The binder covers a surface of large ribosomal subunit protein mL53, from Leptosphaeriaceae, where strands rich in charged side chains are flanked by loops and helices. The binder is an antibody Fv, and the target sequence may represent just one domain of the protein.

Target: MITRFLTDVRVTFNPFSPRSKPARLFLSLIPPNARLDGMLIDSKMLPRSSKEPASLTVKFKDGKEMHMDLDKMRITDVMAEVDRHSRQLARKEELSGN

Starting design: VH: QVQLQQSDAELVKPGASVKISCKASGYNFTFDRMHWAKQKPEQGLEWIGYIDLLFDTVKYNEKFKGKATLTADKSSSTAYMQLNSLTSEDSAVYFCKRDNTNHWGQGTTLTVSS VL: DIQMTQSPASLSVSVGETVTITCRASENINNNLAWYQQKQGKSPQLLVYAASFLKDGVPSRFSGSGSGTQYSLKINSLQSEDFGSYYCQHHLNFPLTFGGGTRLEIK

The predicted pose of the binder on its target:
């Protein structure tokens, strides 16, 4: 998963639900130095009784944001959505001579 | 189309309080942070703090703790900043700004006059 | 807190000239730097994010560069609409801080 163009990661999930796996996996894919590189990473654990779906909000360096319902997605689907925009930014960076 | 509409300019006396509003439209207000900034004439911008509407948390620049109070009403998609114990040093233009984006309110001019 | 030192504070130049504005951070900000343009009576408008990325719609005569603690905004062949104030801002961590600004005026 391409993470170098992310500026914000905010995840909510119910740790008592088997459907929280995509949220936990997404957080585990973030490099250990991401916060030091300026990424804001926050998580909120939902109570056991919560009916609120697990969610992921990401923001990119260009200001684009994505809001994903993780109860309906596999981790591979989440990675594909994030990587689609990251690849566009990578091409833009290459063309600017960066 | 994202818009941040701020309340009108205010003229107030020293020692009073004022509450500046910022009404958001065109995006999901509850998934984002709303920042506030202060700009005095011929001076730079100062970041006041943010309210995180997803997590219901507030973070302040230490310089503005006790001066500013950030709140919001999710049902009306409106963020508020209250400024207390006003002095002439609080005379400025105040902006709301959607988190890491180029969406700013138009600014609210506060004049504190004795 | 990270201090942003911006220079020059003001600059008087003619249309067609090339201008460079600099911004120094008190510590490494790892390219977490934005440049804003502000016209009188208006809100700031983003020009450059992440030190070197132009926001969509910004003319290519603007360019951002730098790394670590030293950053620059360059404006090639100034146009009449480029006059105003310019600010750098870091977005590495909180509090967010701005440079003192650069007022760009017609000579």
């Amino acid at each position: 998963m391409i993470t170098r163009f992310l500026t914000d990661v905010r995840v909510t999930f119910n740790p008592f639900s088997p459907r929280s796996k995509p949220a936990r996996l997404f957080l585990s894919l973030i490099p250990p130095n991401a916060r030091l590189d300026g990424m804001l990473i926050d998580s909120k654990m939902l109570p056991r009784s919560s009916k609120e779906p697990a969610s992921l909000t990401v923001k990119f360096k260009d200001g684009k944001e994505m809001h994903m319902d993780l109860d309906k997605m596999r981790i591979t689907d989440v990675m594909a959505e994030v990587d689609r925009h990251s690849r566009q930014l990578a091409r833009k960076e290459e063309l600017s001579g960066n | 189309q994202v818009q941040l509409q701020q309340s009108d300019a205010e003229l107030v006396k020293p020692g009073a309080s004022v509450k500046i509003s910022c009404k958001a439209s065109g995006y999901n207000f509850t998934f984002d942070r709303m920042h506030w900034a202060k700009q005095k004439p011929e001076q730079g911008l100062e970041w006041i703090g943010y309210i995180d509407l997803l997590f219901d948390t507030v973070k302040y620049n230490e310089k503005f703790k006790g001066k500013a109070t950030l709140t919001a009403d999710k049902s009306s998609s409106t963020a508020y900043m209250q400024l207390n114990s006003l002095t002439s040093e609080d005379s400025a233009v105040y902006f709301c700004k959607r988190d890491n984006t180029n969406h700013w309110g138009q600014g609210t001019t506060l004049t504190v006059s004795s | 807190d990270i201090q942003m030192t911006q220079s020059p504070a003001s600059l008087s130049v003619s249309v067609g000239e090339t201008v460079t504005i600099t911004c120094r951070a008190s510590e490494n900000i790892n390219n977490n730097l934005a440049w804003y343009q502000q016209k009188q009576g208006k809100s700031p408008q983003l020009l450059v994010y992440a030190a070197s990325f132009l926001k969509d719609g910004v003319p290519s005569r603007f360019s951002g560069s730098g790394s670590g603690t030293q950053y620059s905004l360059k404006i090639n062949s100034l146009q009449s609409e480029d006059f105003g104030s310019y600010y750098c801002q870091h977005h590495l961590n909180f509090p967010l801080t701005f440079g003192g600004g650069t007022r760009l005026e017609i000579k």

Every structure and every verdict on binding here comes from computation, not experiment. Binder residues carry H: or L: for the heavy or light chain, and target residues have no prefix. Numbering runs sequentially along each chain rather than following an antibody scheme. Each round is compared with the parent, the best design so far.

At the start, the heavy chain lies across the strands around D8, R10 and K59. The light chain meets D37, L40, the K61 loop and the helix bearing K92 and E93.

## Round 1: L:D56V and L:H91F

With L:D56V and L:H91F, the modelled interaction gets weaker. In CDR-L2, L:D56 forms a salt bridge with K92 that valine cannot make, while L:H91 in CDR-L3 only grazes G38. The lost charge pair is a plausible cause, but the variant has no reliable pose and the swaps cannot be separated.

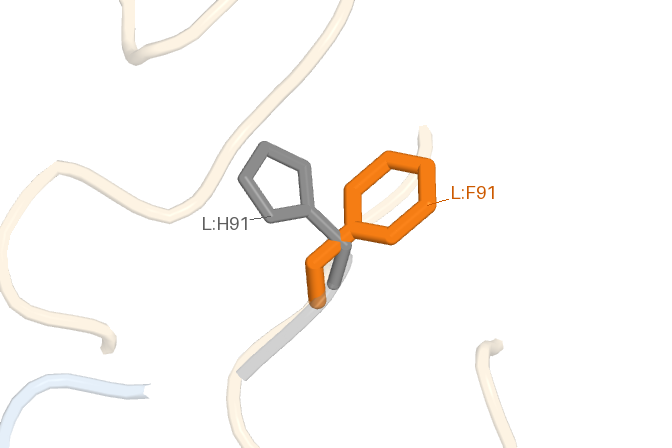
L:H91F laid onto the parent's pose, with the old side chain gray and the new one orange; target residues, blue in these close-ups, are too distant to appear. Dashes in these pictures mark polar contacts in a single prediction; the text counts only contacts that most of the models share.

## Round 2: H:F55V and L:Y49S

Pairing H:F55V with L:Y49S is expected to reduce affinity. H:F55 in CDR-H2 lies against R10, D42, S43 and K44, and the framework residue L:Y49 rests on K61 and D62. Both replacements are smaller and probably cover less of these surfaces, though the variant cannot be placed with confidence.

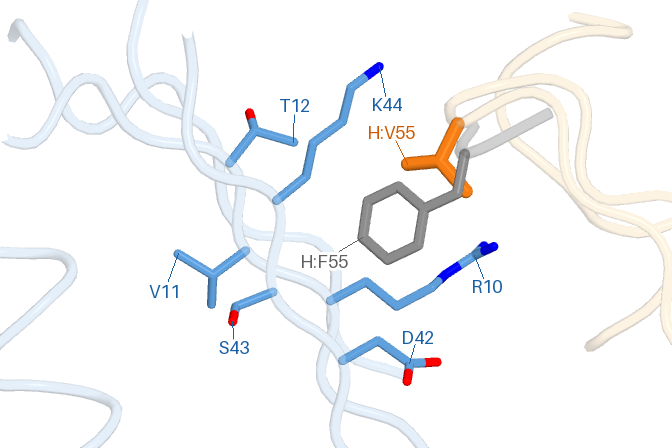
H:F55V laid onto the parent's pose, beside R10, D42, S43 and K44.

## Round 3: L:Y49H

L:Y49H alone weakens the modelled interaction. Histidine keeps a ring, but a smaller, more polar one, and no dependable pose emerges. The K61 and D62 loop seems to prefer tyrosine's broader face, which also fits the result with serine.

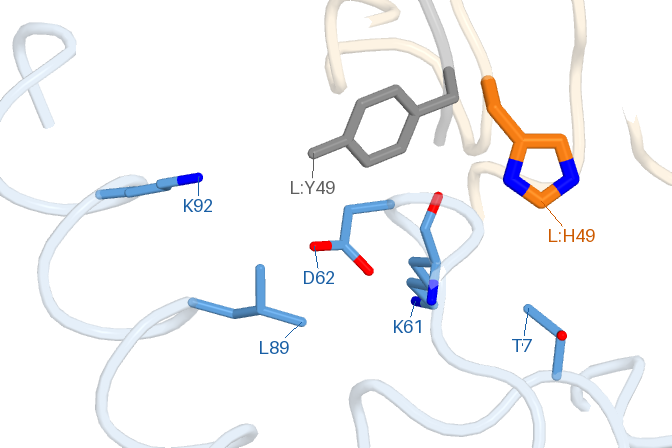
L:Y49H near K61, D62 and K92.

## Round 4: L:F53L and L:L92K

The modelled interaction gets stronger with L:F53L and L:L92K. In CDR-L2, leucine keeps the phenylalanine's contact with E93 but gives up F5. In CDR-L3, lysine merely brushes L36 and G38, much as leucine did.

The gains appear elsewhere: L:Y49 and the backbone of L:L54 hydrogen-bond to the target's K92, and H:D52 packs against R10, although H:N100 loses its hydrogen bond to D8. The Fv may be settling differently against the helix, through either swap or both. This design becomes the parent.

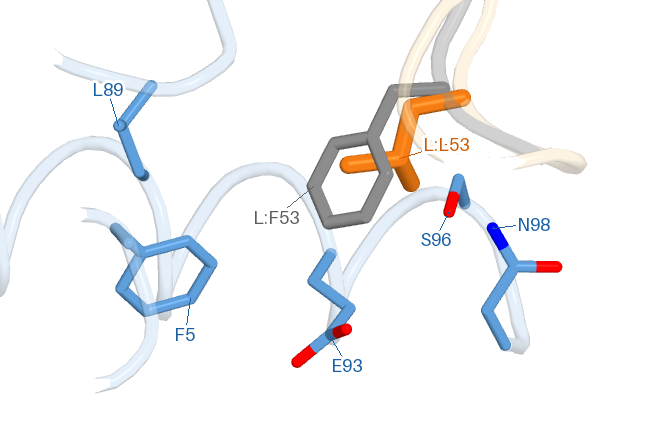
L:F53L among F5, L89, E93 and S96.

## Round 5: H:F31T and H:F55Q

Together, H:F31T and H:F55Q are expected to reduce affinity sharply. H:F31 in CDR-H1 rests its ring on H67 and hydrogen-bonds to R10 through its backbone, while H:F55 covers the patch from R10 to K44. Making both polar probably sacrifices packing at two sites, but there is no trustworthy pose to confirm it.

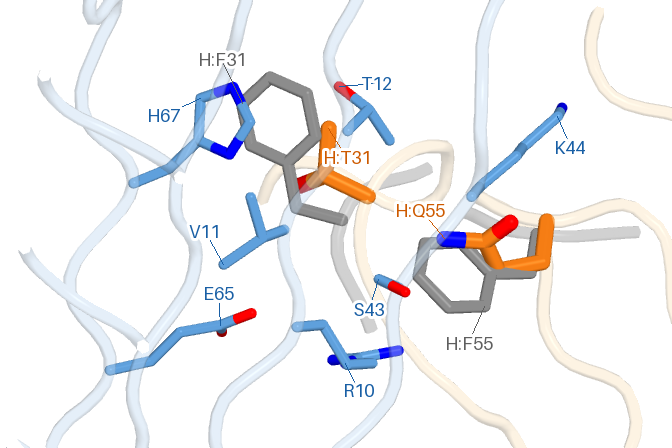
H:F31T and H:F55Q laid onto the parent's pose, near R10, K44 and H67.

## Round 6: H:R33A

H:R33A makes the modelled interaction much weaker. This CDR-H1 arginine forms a salt bridge with D8 and lies against R10, despite their shared positive charge. Alanine offers neither charge nor reach, and the pose becomes uncertain. Because the swap comes alone, it shows that the arginine is worth far more to the prediction than any repulsion it brings.

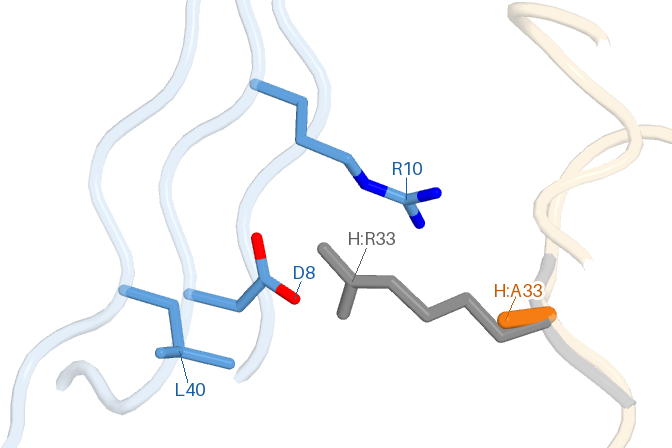
H:R33A laid onto the parent's pose, facing D8, R10 and L40.

## Round 7: H:L54R and H:N100R

Predicted affinity holds about steady with H:L54R and H:N100R. In CDR-H2, arginine still packs against R10 as leucine did, but brings a like charge close to it. In CDR-H3, H:R100 trades a hydrogen bond to T7 for packing there and a hydrogen bond to the G38 backbone. Packing of H:D52 on R10 and H:T101 on G63 disappears. Gains and losses may cancel, and the parent stays.

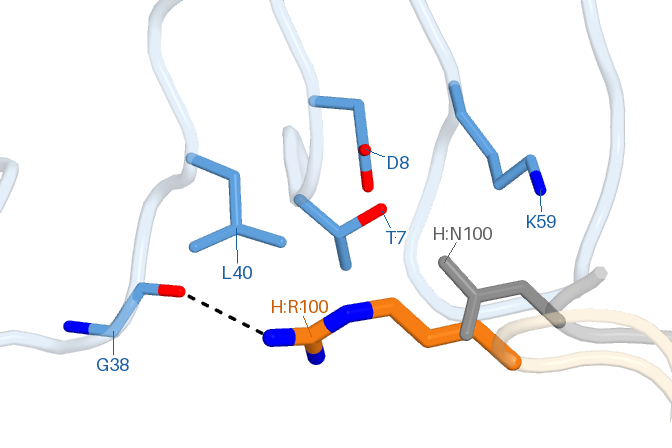
H:N100R near T7, D8, G38 and K59.

## Round 8: H:F31N and H:R33N

A large drop in affinity is expected from H:F31N with H:R33N. Asparagine can replace neither the ring on H67 nor the charge that pairs with D8, and the model finds no convincing pose. Given round 6, losing the arginine could suffice, so this says little about H:F31.

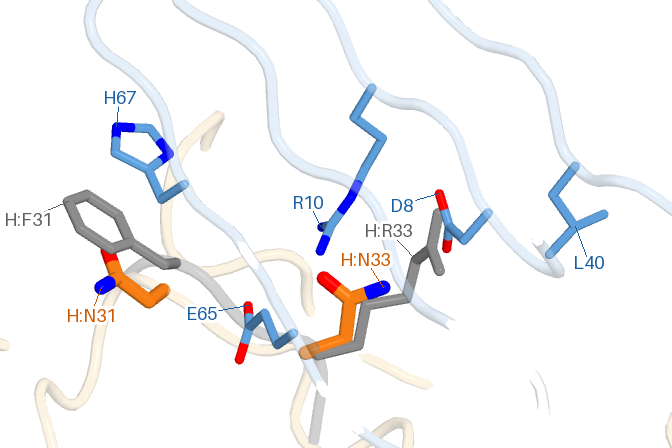
H:F31N and H:R33N laid onto the parent's pose, near D8, R10 and H67.

## Round 9: H:F55Y and L:S52T

The modelled interaction gets far weaker with H:F55Y and L:S52T. These are small changes: a hydroxyl on the ring beside R10 and K44, and a methyl on a CDR-L2 serine that scarcely reaches N98. Crowding at H:F55 is conceivable, but with no settled pose, the contacts do not explain so large a loss.

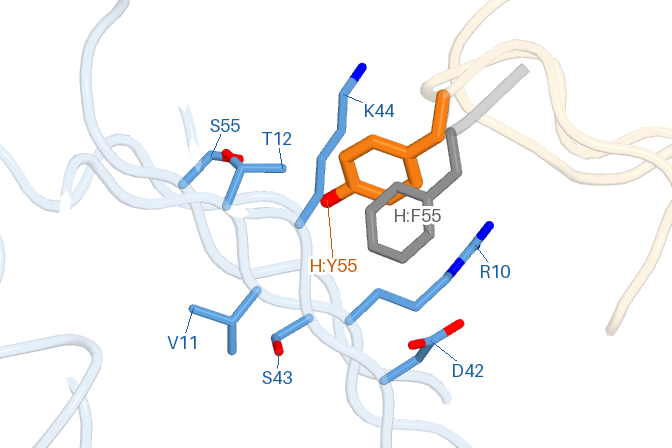
H:F55Y laid onto the parent's pose, beside R10, T12, D42 and K44.

## Round 10: H:D99W and L:L53R

Combining H:D99W with L:L53R is expected to reduce affinity greatly. H:D99 in CDR-H3 forms a salt bridge with K59 but also sits near the like-charged D8, and L:L53 packs against E93. Tryptophan may be too bulky, or arginine may fit poorly on a helix that carries K92 as well as E93. The pose is too uncertain to decide.

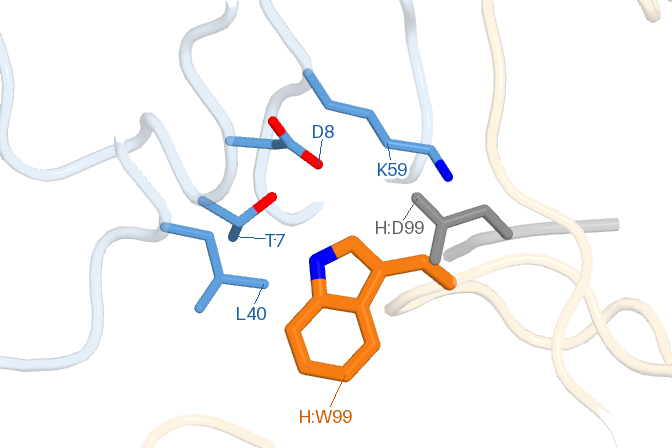
H:D99W near T7, D8, L40 and K59.

## Round 11: H:F55M

With H:F55M, the modelled interaction gets stronger. Methionine covers the same residues as phenylalanine, R10, D42, S43 and K44, and its neighbor H:D56 gains a salt bridge with K44. A flexible nonpolar chain may fit among these side chains better than a rigid ring, letting the charges meet. The swap joins the parent.

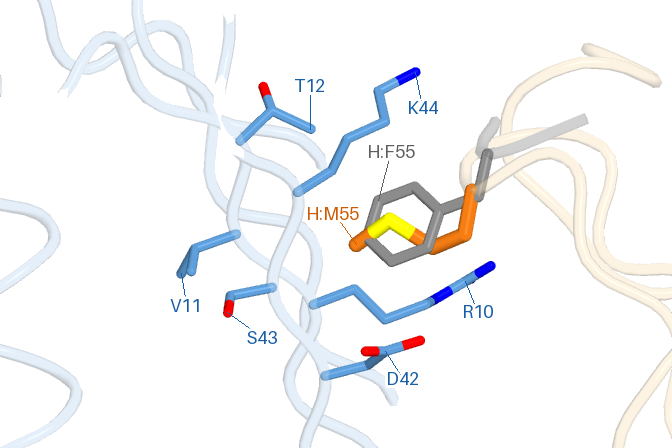
H:F55M against R10, D42, S43 and K44.

## Round 12: H:L54S and L:L53I

H:L54S and L:L53I together weaken the modelled interaction. H:L54 packs against R10 and makes a backbone hydrogen bond to K44, whereas serine only hydrogen-bonds to R10. L:I53 touches K92 as well as E93, but L:Y49 loses its hydrogen bond to K92. New contacts from H:N100 to T7, L:N30 to D37 and L:N32 to K61 apparently fail to compensate. Extra hydrogen bonds need not repay lost packing, since exposed polar groups already bond with water.

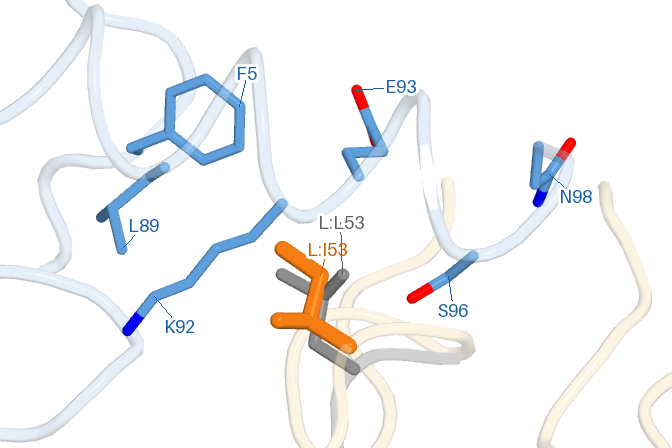
L:L53I beside L89, K92 and E93.

## Round 13: L:A50Y

L:A50Y leaves the modelled interaction essentially unchanged. This CDR-L2 alanine already packs against K61, and tyrosine keeps that contact while adding a hydrogen bond. There seems to be room for a ring but little reward for it, so the parent keeps alanine.

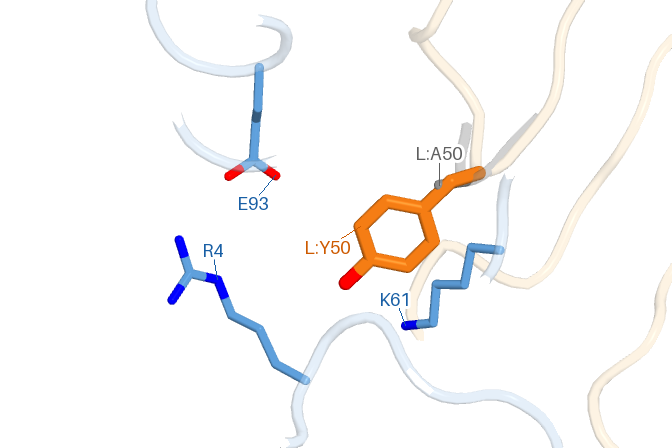
L:A50Y with R4, K61 and E93.

## Round 14: H:F31A and H:M55F

Affinity is expected to fall with H:F31A and the reversion H:M55F. Alanine retains the backbone hydrogen bond to R10 but no longer reaches H67. Phenylalanine covers the same patch as methionine, yet the bridge from H:D56 to K44 disappears, mirroring round 11. New contacts from L:N32 to K61 and L:K92 to L36 do not make up the difference. Since the reversion could explain the loss, the ring's value at H:F31 remains unclear.

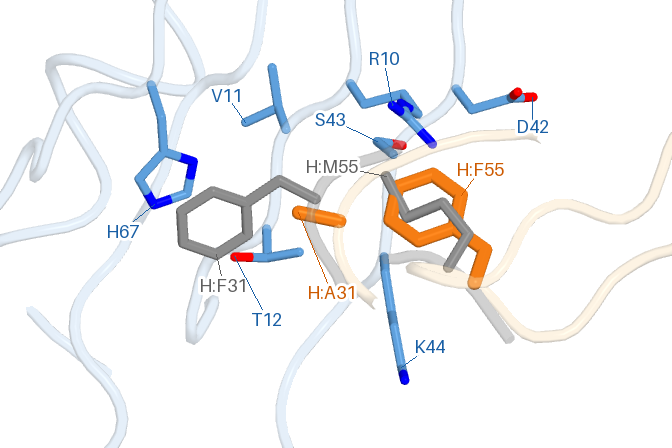
H:F31A and H:M55F near R10, D42, K44 and H67.

## Round 15: H:R33K and L:N32D

The modelled interaction weakens dramatically with H:R33K and L:N32D, leaving no credible pose. Lysine keeps the charge facing D8 but lacks arginine's flat, multipronged hydrogen-bonding group. In CDR-L1, L:N32 hydrogen-bonds to the D37 backbone, and aspartate would put a negative charge beside that acidic residue. Either change could be responsible.

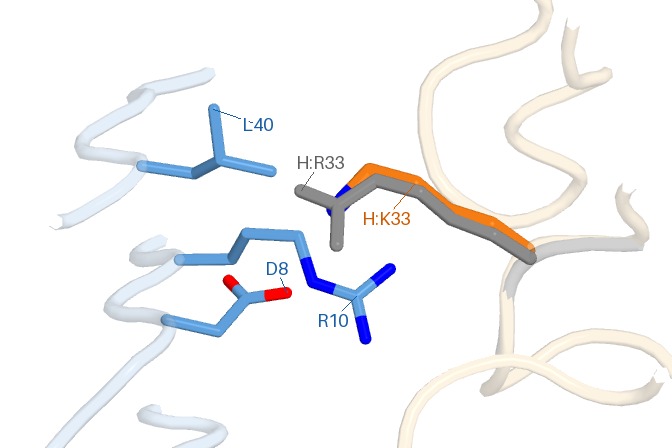
H:R33K laid onto the parent's pose, facing D8, R10 and L40.

## Round 16: H:M55F and L:N32Y

H:M55F with L:N32Y is expected to reduce affinity substantially, and the Fv's placement becomes doubtful. Earlier designs held a pose with H:F55, so suspicion falls mainly on the tyrosine, which may be too large to preserve L:N32's hydrogen bond to the D37 backbone.

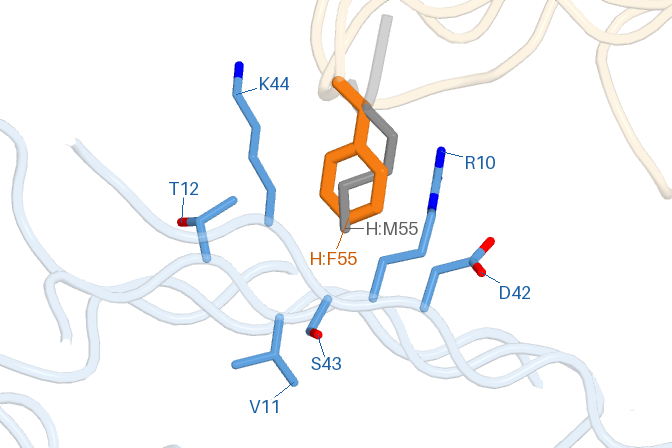
H:M55F beside R10, D42, S43 and K44.

## Round 17: H:D32E and H:R98N

After H:D32E and H:R98N, the modelled interaction is weaker. In CDR-H1, the longer glutamate loses aspartate's salt bridge with K59 and presses against the like-charged E65. In CDR-H3, asparagine gives up arginine's bridge to E65 and finds no stable partner. Losing both charge pairs is a likely explanation.

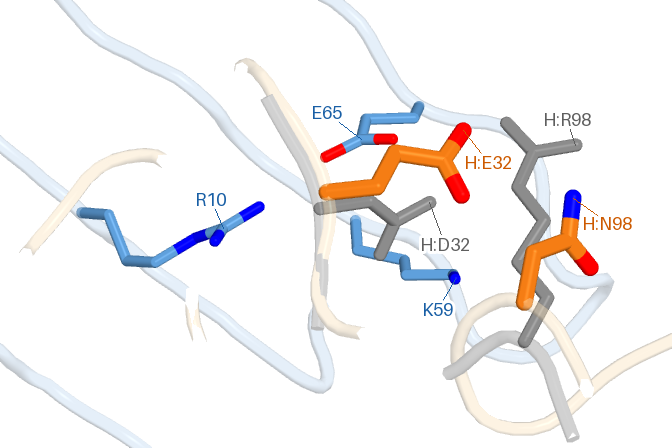
H:D32E and H:R98N near R10, K59 and E65.

## Round 18: H:F31Y and H:D99F

H:F31Y with H:D99F is expected to enhance affinity. Tyrosine preserves both the packing on H67 and the backbone hydrogen bond to R10. H:F99 gives up aspartate's salt bridge and backbone hydrogen bond to K59, but packs against T7 and removes a negative charge near D8. Meanwhile H:N100 hydrogen-bonds to the K61 backbone, H:D32 packs against E65, and H:R98 comes close to the like-charged K59.

Relieved repulsion and new packing may outweigh the lost bridge, though neither swap can be credited alone. Both are kept.

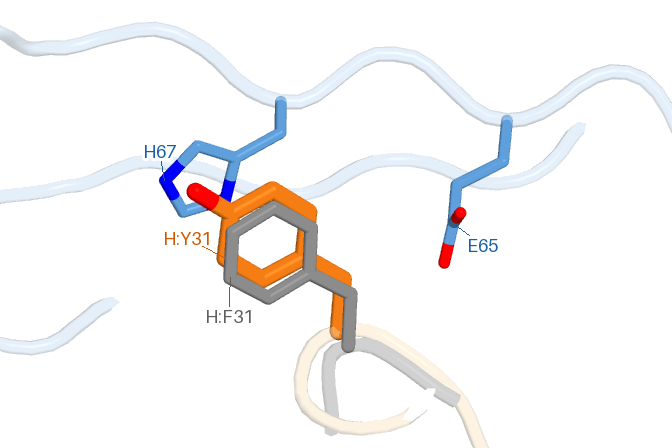
H:F31Y beside E65 and H67.

## The resulting design

The best design carries H:F31Y, H:F55M, H:D99F, L:F53L and L:L92K. Its modelled interaction is far stronger than the starting design's, and its predicted interface is moderately confident.

Final design: VH: QVQLQQSDAELVKPGASVKISCKASGYNFTYDRMHWAKQKPEQGLEWIGYIDLLMDTVKYNEKFKGKATLTADKSSSTAYMQLNSLTSEDSAVYFCKRFNTNHWGQGTTLTVSS VL: DIQMTQSPASLSVSVGETVTITCRASENINNNLAWYQQKQGKSPQLLVYAASLLKDGVPSRFSGSGSGTQYSLKINSLQSEDFGSYYCQHHKNFPLTFGGGTRLEIK

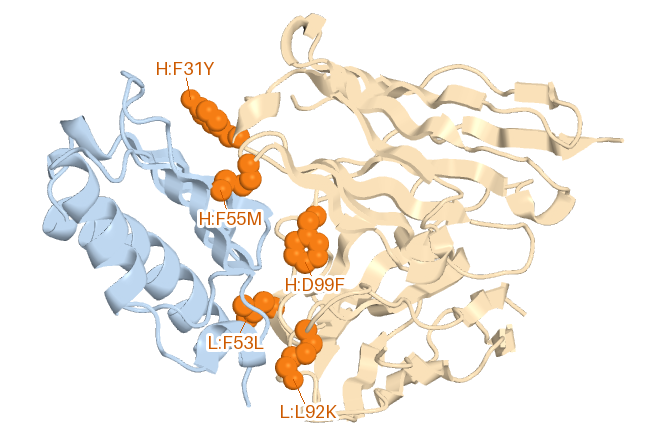
The final complex, with the target pale blue, the binder pale orange and the side chains that differ from the start as orange spheres.

## What this target wants

On the strands, the predictions favor matched charges surrounded by packing. H:R33 pairs with D8, H:D52 with R10, H:D32 with K59 and H:D56 with K44. Nonpolar H:L54 and flexible H:M55 cover R10, while the rings of H:Y31 and H:F99 rest on H67 and T7.

On the light-chain side, they favor L:Y49 against K61 and D62, L:L53 against the helix, acidic L:D56 opposite K92, and a small neutral amide at L:N32 for the D37 backbone. L:A50 tolerates a ring without benefit.

Single swaps give the firmest advice: keep H:R33 and L:Y49, and prefer H:M55 to phenylalanine. Paired swaps argue more tentatively against charge or bulk at L:N32, lengthening H:D32, and small or polar replacements for H:Y31 and H:M55.